Client: What is the target?

Consultant: A turtle phospholipase A2, from a family of enzymes that cleave phospholipids.

Client: Here is its sequence: MKSLFAVTLLIACTLSEAQGSLLEFRKMINQATSKSALLSYYGYGCYCASDGRGEPKDATDWCCHAHHCCYKRLKSSGCSGSRQRYSYTYKDGNILCALGGWCEEQVCDCDKNTALCLERNLKTFNNRYVRYRDRKCTGFTPRC

And the starting minibinder: MKTMEEILNIMFKKTDELREKGELTEEPVREALDYIVEVARENGQSEEFIDMIREFFRKLLARNQ

Predicted complex (target, then binder):
């Protein structure tokens, strides 16, 4: 009796621990932009939460499109962006990815470039694109 | 077992309901927070994820002062 329940609990804990860069990337975005990643960026425009479609809404949305392209390139090289953990430090607007395995460093670099891109485009951030509906994403879908 | 993404979607749905009712205020938000934290724990989510949920609700309240 106990062993089946304990195994189920352990599997759930292991899966939770294996979920990777979402927590690091969210924290990095919070640090770089002083905005909550979940309140401001998750679901922003057409590209800031999922594979998207249509014309990116603005410069912030283009940052997210580039991020999807970065992860896509790494997937071709055997790296799962969303499942890869990494370490970094943040100080005075600078992000330093820790030395590690190739996938760790590359995924961290994708996230770093995106967080800094979001920061650079804060002046055109538009609240009407927060939690934007997928059905409103129309027009030409840019290639990577 | 629910994933982080599924729990975040439940969280967003709950907060949308509160917003529509004009109830983005301290007590309804605290009740929503407690519910989402319980769902996260029942599904084996880490304390780091739960801290992310708490931060979300804290900032949500601050934004709606």
């Amino acid at each position: 009796m106990k062993s089946l329940f304990a195994v189920t609990l352990l599997i759930a804990c292991t899966l939770s621990e294996a979920q990777g860069s979402l927590l690091e990337f969210r924290k990095m975005i919070n640090q770089a932009t002083s905005k909550s990643a979940l309140l401001s960026y998750y679901g922003y425009g057409c590209y800031c939460a999922s594979d998207g479609r249509g014309e990116p809404k603005d410069a912030t949305d283009w940052c997210c499109h580039a991020h999807h392209c970065c992860y896509k390139r790494l997937k071709s090289s055997g790296c799962s962006g969303s499942r890869q953990r990494y370490s970094y430090t943040y100080k005075d607007g600078n992000i330093l990815c820790a030395l590690g395995g190739w996938c760790e460093e590359q995924v961290c670099d994708c996230d770093k470039n995106t967080a800094l891109c979001l920061e650079r485009n804060l002046k055109t951030f538009n609240n009407r694109y927060v939690r934007y509906r997928d059905r409103k994403c129309t027009g030409f879908t840019p290639r990577c | 077992m629910k994933t982080m993404e599924e729990i975040l979607n439940i969280m967003f749905k709950k907060t949308d309901e509160l917003r529509e009712k004009g109830e983005l205020t301290e007590e309804p938000v605290r009740e929503a927070l407690d519910y989402i934290v319980e769902v996260a724990r029942e599904n084996g989510q880490s304390e780091e994820f739960i801290d992310m949920i708490r931060e979300f609700f804290r900032k949500l309240l601050a934004r709606n002062q």

Where is the site?

Consultant: It spans the target's helical Q19, L22, L23, R26, L38 and L39, plus loop residues S36, Y42, R85 and R131. All structures and binding effects here are inferred by computation, not observed.

Client: Take the binder edits F49Y and L60M, both in helix 3.

Consultant: The start has no reliable placement on the target, so neither old residue has known contacts. This mutant is predicted to bind worse and also lacks a dependable pose. The start remains the working design.

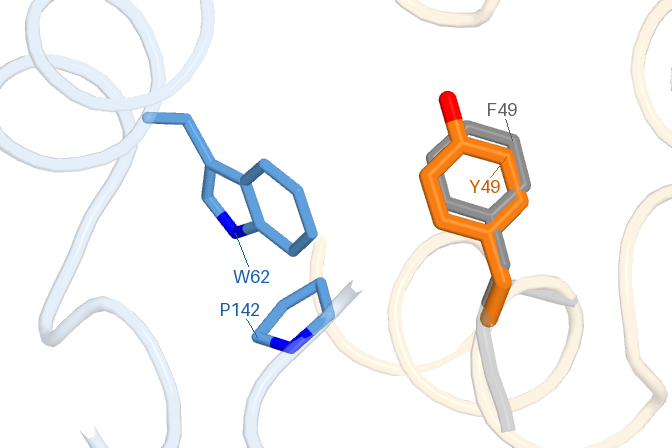
F49Y near target W62 and P142, with the old binder overlaid on the new pose; close-ups show old side chains gray, new ones orange and target residues blue. In every panel, a dashed line is a polar contact in that particular model; the description keeps to bonds found in a majority of the models.

Client: What about E5I and F12H in helix 1, with F49M?

Consultant: Their original partners are likewise unknown. The set is predicted to be damaging, and no trustworthy interface emerges to explain why.

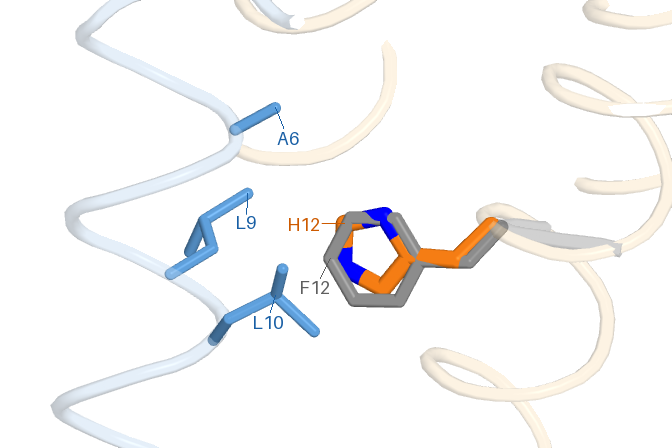
F12H near target A6, L9 and L10, with the old binder overlaid on the new pose.

Client: And L8A alone?

Consultant: L8, in helix 1, has no established contact. The mutant is predicted to bind worse. Alanine removes hydrophobic bulk, but the docking is too uncertain to say where that matters.

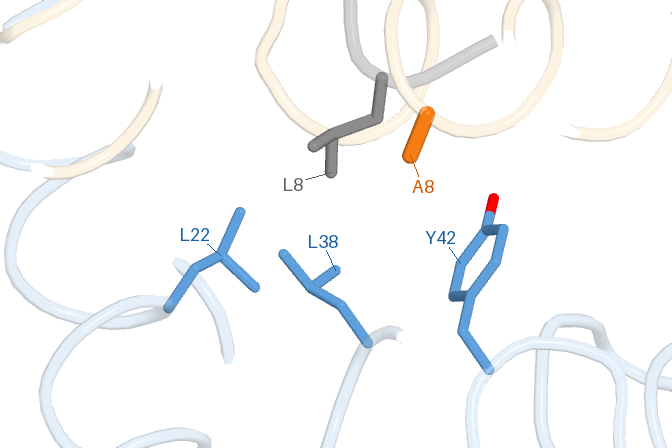
L8A with target L22, L38 and Y42.

Client: M1E at the N-terminus, with N43R in helix 2?

Consultant: Neither old residue has an assignable partner. The pair is predicted to be damaging, and the new charges cannot be placed against the target.

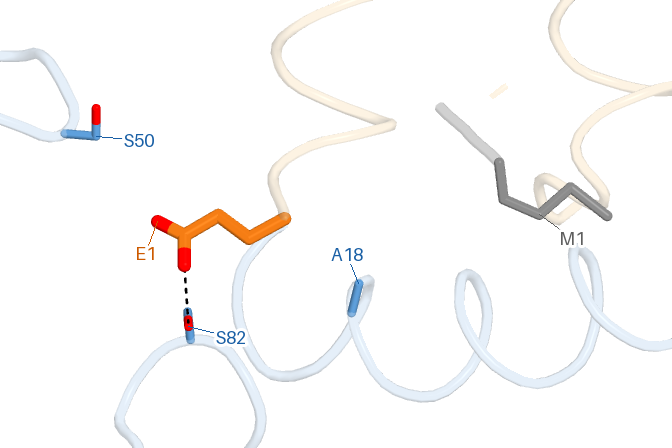
M1E near target A18, S50 and S82, with the old binder overlaid on the new pose.

Client: Suppose N43R comes with F12M.

Consultant: Again there are no known contacts to lose. This mutant is predicted to bind worse, still without a settled position, and the two effects cannot be separated.

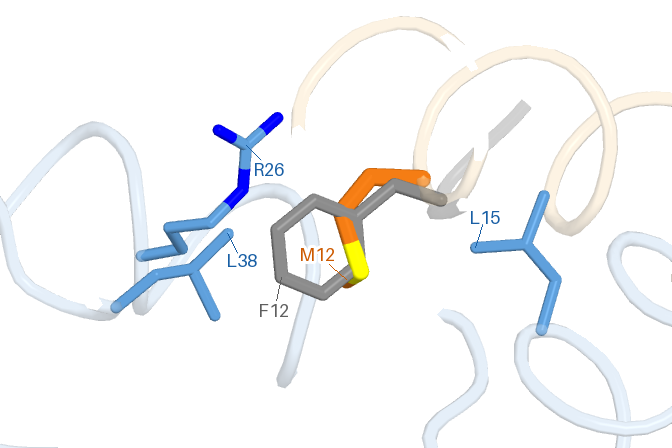
F12M near target L15, R26 and L38, with the old binder overlaid on the new pose.

Client: F49L by itself?

Consultant: What F49 touches is unresolved. Trading its ring for leucine is predicted to be damaging, with no credible pose to supply a reason.

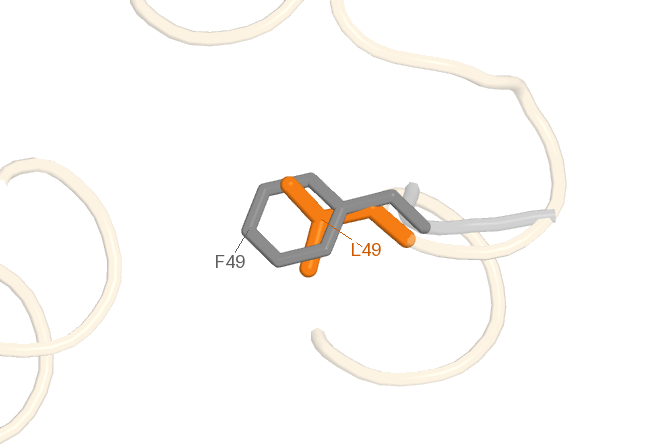
F49L, with the old binder overlaid on the new pose and no target residue close enough to draw.

Client: T3V near the N-terminus, with F49Y and L60P?

Consultant: None has a defined partner beforehand. The mutant is predicted to bind worse and stays unplaced. Proline may disrupt helix 3, though nothing isolates that.

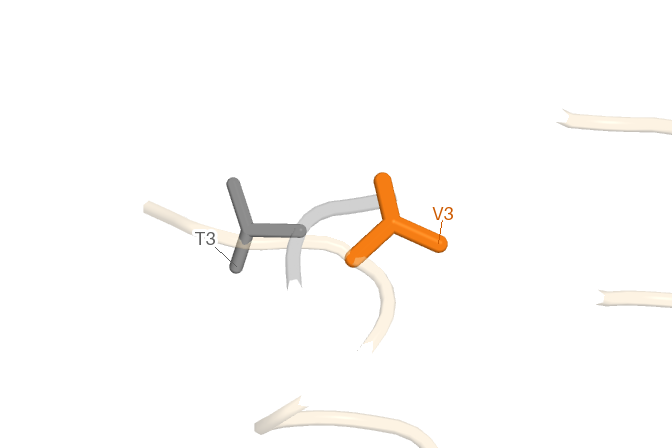
T3V, with the old binder overlaid on the new pose and no target residue close enough to draw.

Client: N9H and F12M in helix 1, with R63L in helix 3?

Consultant: These too begin without known contacts. The mutant is predicted to bind far better and becomes the working design. It now docks convincingly: M12 packs against target Y42 and R131, H9 grazes Y42, and L63 brushes L39. Flexible methionine may fit well between a ring and an arginine's long chain, but the credit is shared, since F12M did not help alongside N43R.

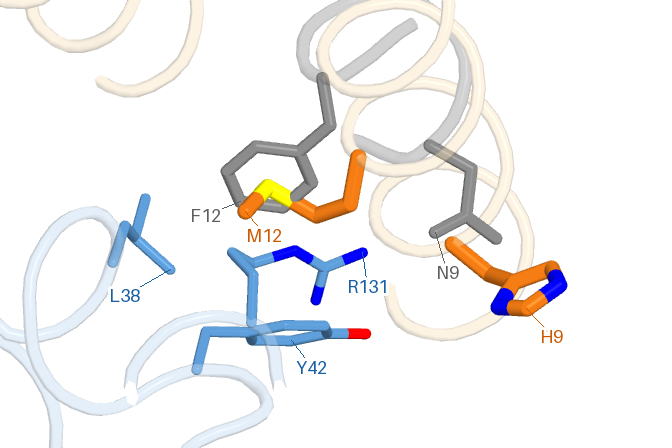
F12M and N9H with target L38, Y42 and R131.

Client: From there, M12I with F56M?

Consultant: M12 rests on target Y42 and R131, and F56, in helix 3, on L38 and L39. The pair is predicted to be severely damaging. The reliable pose disappears, perhaps because two packing positions change shape at once.

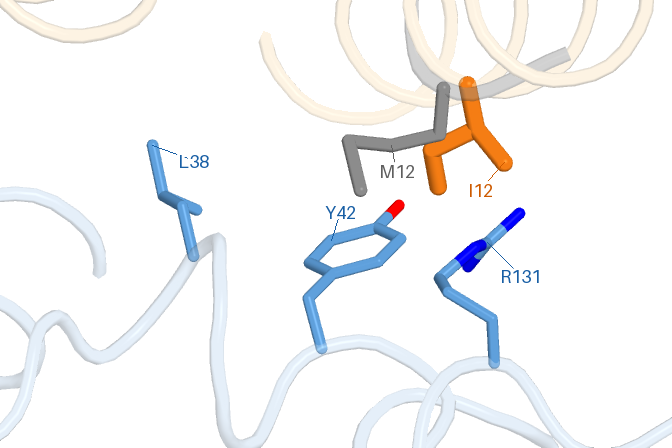
M12I overlaid on the earlier pose, with target L38, Y42 and R131.

Client: Q45Y, in the loop before helix 3, with F56Y?

Consultant: Q45 hydrogen-bonds to target Q19, while F56 covers L38 and L39. This mutant is predicted to bind much worse. Y45 merely packs on Q19, and Y56 stays on both leucines. Binder F49 gains packing on target L23, but binder L8 leaves L22. The lost hydrogen bond could be costly, as could a hydroxyl beside leucines.

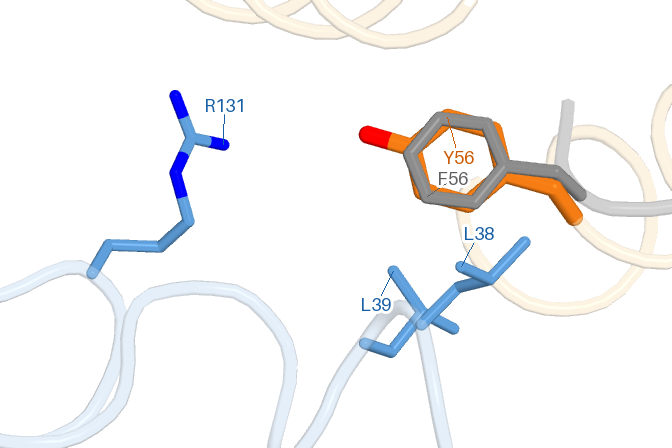
F56Y with target L38, L39 and R131.

Client: D16E in helix 1, with F49I?

Consultant: D16 forms a salt bridge with target R131, and F49 just reaches L23. The edits are predicted to be highly damaging, and the docking becomes uncertain. Glutamate keeps the charge but may overreach, while isoleucine may disturb the binder's own packing.

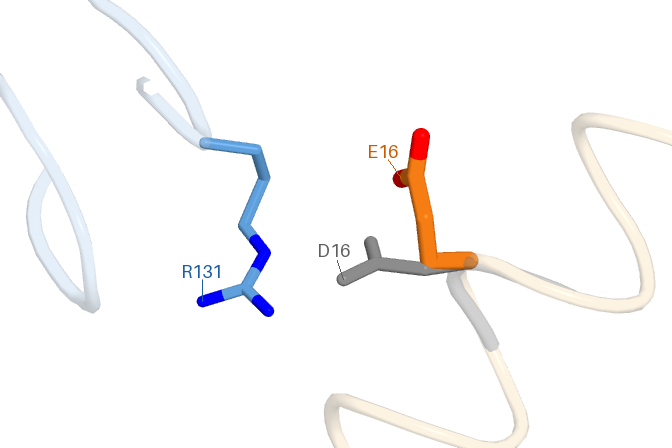
D16E overlaid on the earlier pose, with target R131.

Client: D34E and I36M, both in helix 2?

Consultant: Neither old residue touches the target consistently. The pair is predicted to be advantageous and joins the working design. The new residues make no steady contact either, and binder E48 loses its salt bridge to target R85, so contacts do not explain the gain. Both new side chains generally favor helices, which might steady the fold.

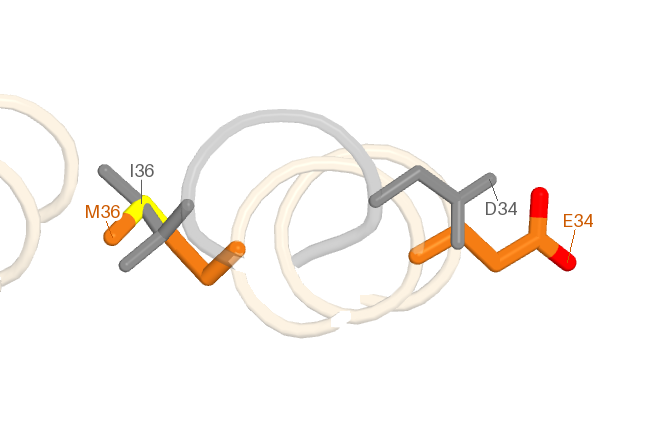
D34E and I36M, with no target residue close enough to draw.

Client: H9Y with F56Y?

Consultant: H9 skims target Y42, and F56 lies on L38 and L39. The mutant is predicted to bind far worse. Both tyrosines keep those contacts, and binder M12 even adds L38. Both mutants carrying F56Y fare badly, suggesting this nonpolar patch disfavors a hydroxyl, although that edit never appears alone.

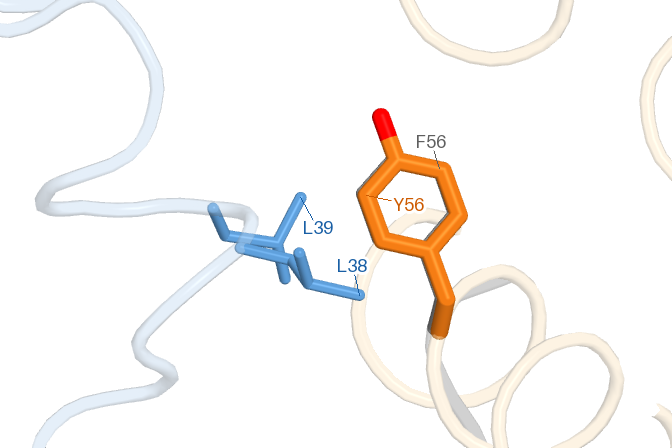
F56Y with target L38 and L39.

Client: K59E alone, in helix 3?

Consultant: K59 lightly touches target S36 and L39. This mutant is predicted to bind better and becomes the working design. E59 hydrogen-bonds to S36 and the E48 bridge to target R85 returns, though binder L60 stops packing on L39. The carboxylate probably suits both the serine hydroxyl and a site bordered by arginines.

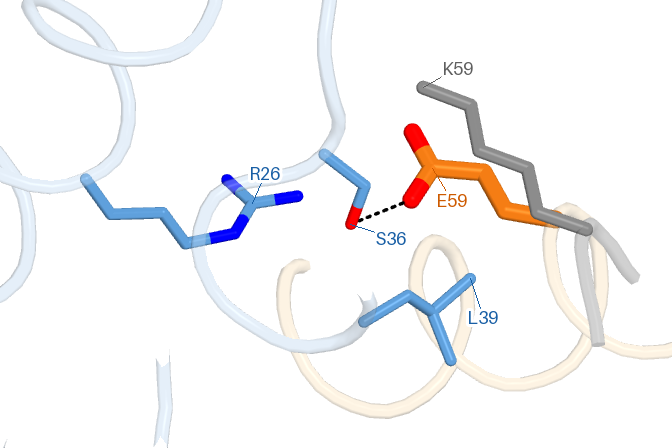
K59E with target R26, S36 and L39.

Client: H9N and M12F, restoring two starting residues?

Consultant: H9 grazes target Y42, and M12 packs on Y42 and R131. The reversal is predicted to be very damaging. N9 still grazes Y42, and F12 keeps both partners and adds L38, but binder R19 now sits near target R131, positive against positive. The rigid ring may shift the helix unfavorably, though H9N could contribute.

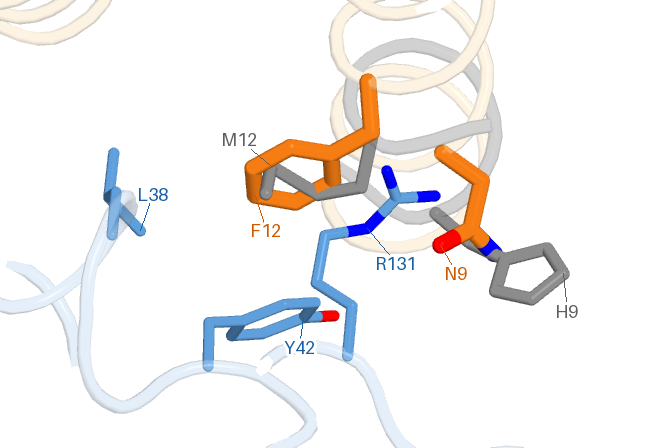
M12F and H9N with target L38, Y42 and R131.

Client: E48K, E55D and E59A, along helix 3?

Consultant: E48 packs on target L23 and bridges to R85, E55 bridges to R26, and E59 bonds to S36. The mutant is predicted to bind much worse. K48 keeps L23 but brings a like charge to R85, D55 has no steady contact, and A59 only brushes L39. Losing these polar pairings together is the likely cause.

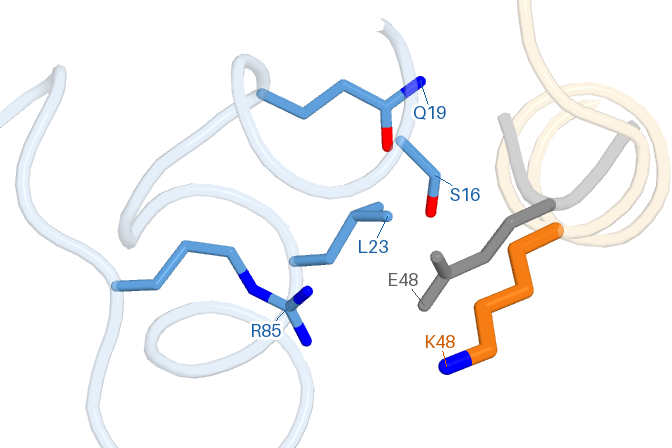
E48K with target S16, Q19, L23 and R85.

Client: H9V with E55D?

Consultant: H9 has its glancing contact with target Y42, and E55 its salt bridge with R26. The pair is predicted to be damaging. V9 still skims Y42, whereas D55 again loses the bridge. Aspartate, one carbon shorter, probably cannot reach, though valine may also cost helix stability.

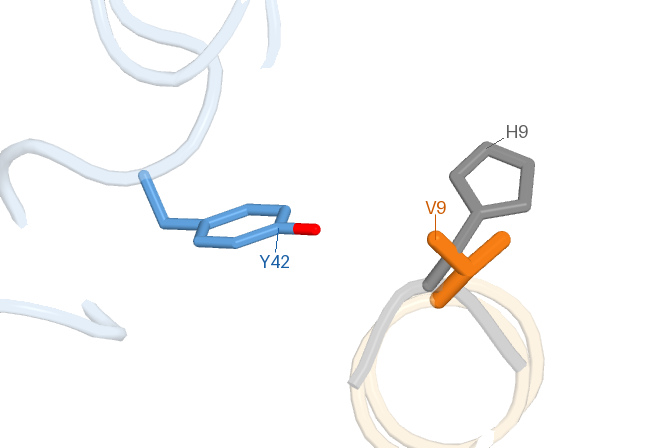
H9V with target Y42.

Client: Which design is best overall?

Consultant: The one carrying N9H, F12M, D34E, I36M, K59E and R63L. It has a confidently modelled interface and is predicted to bind far better than the start.

Its sequence is: MKTMEEILHIMMKKTDELREKGELTEEPVREALEYMVEVARENGQSEEFIDMIREFFRELLALNQ

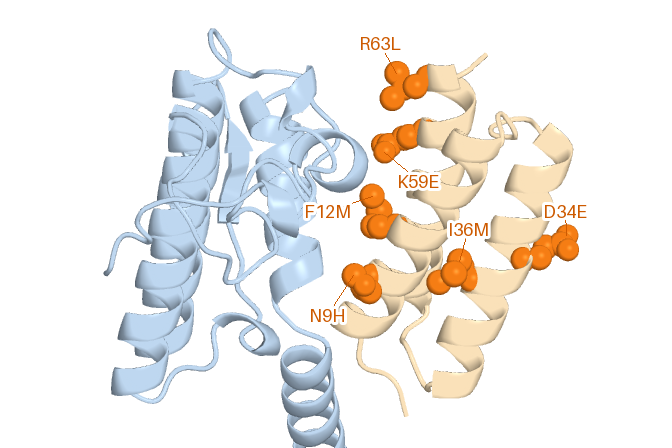
The final complex, with the target pale blue, the binder pale orange and side chains that differ from the start as orange spheres.

Client: So what does this target want from a binder?

Consultant: The predictions favor a hydrophobic center presented by helices 1 and 3. Binder M4 packs on target Q19, L22 and L23, L8 on L22, M12 on Y42 and R131, M52 on L23, R26 and L38, and F56 on L38 and L39. Around it they favor acidic side chains of suitable length: D16 for target R131, E48 for R85, E55 for R26 and E59 for S36.

They disfavor positive charges near those arginines, a shorter acid at binder position 55, tyrosine or methionine at 56, and isoleucine or phenylalanine at 12. Most of these preferences come from combined edits, so they are less certain than the isolated predicted gain from glutamate at 59.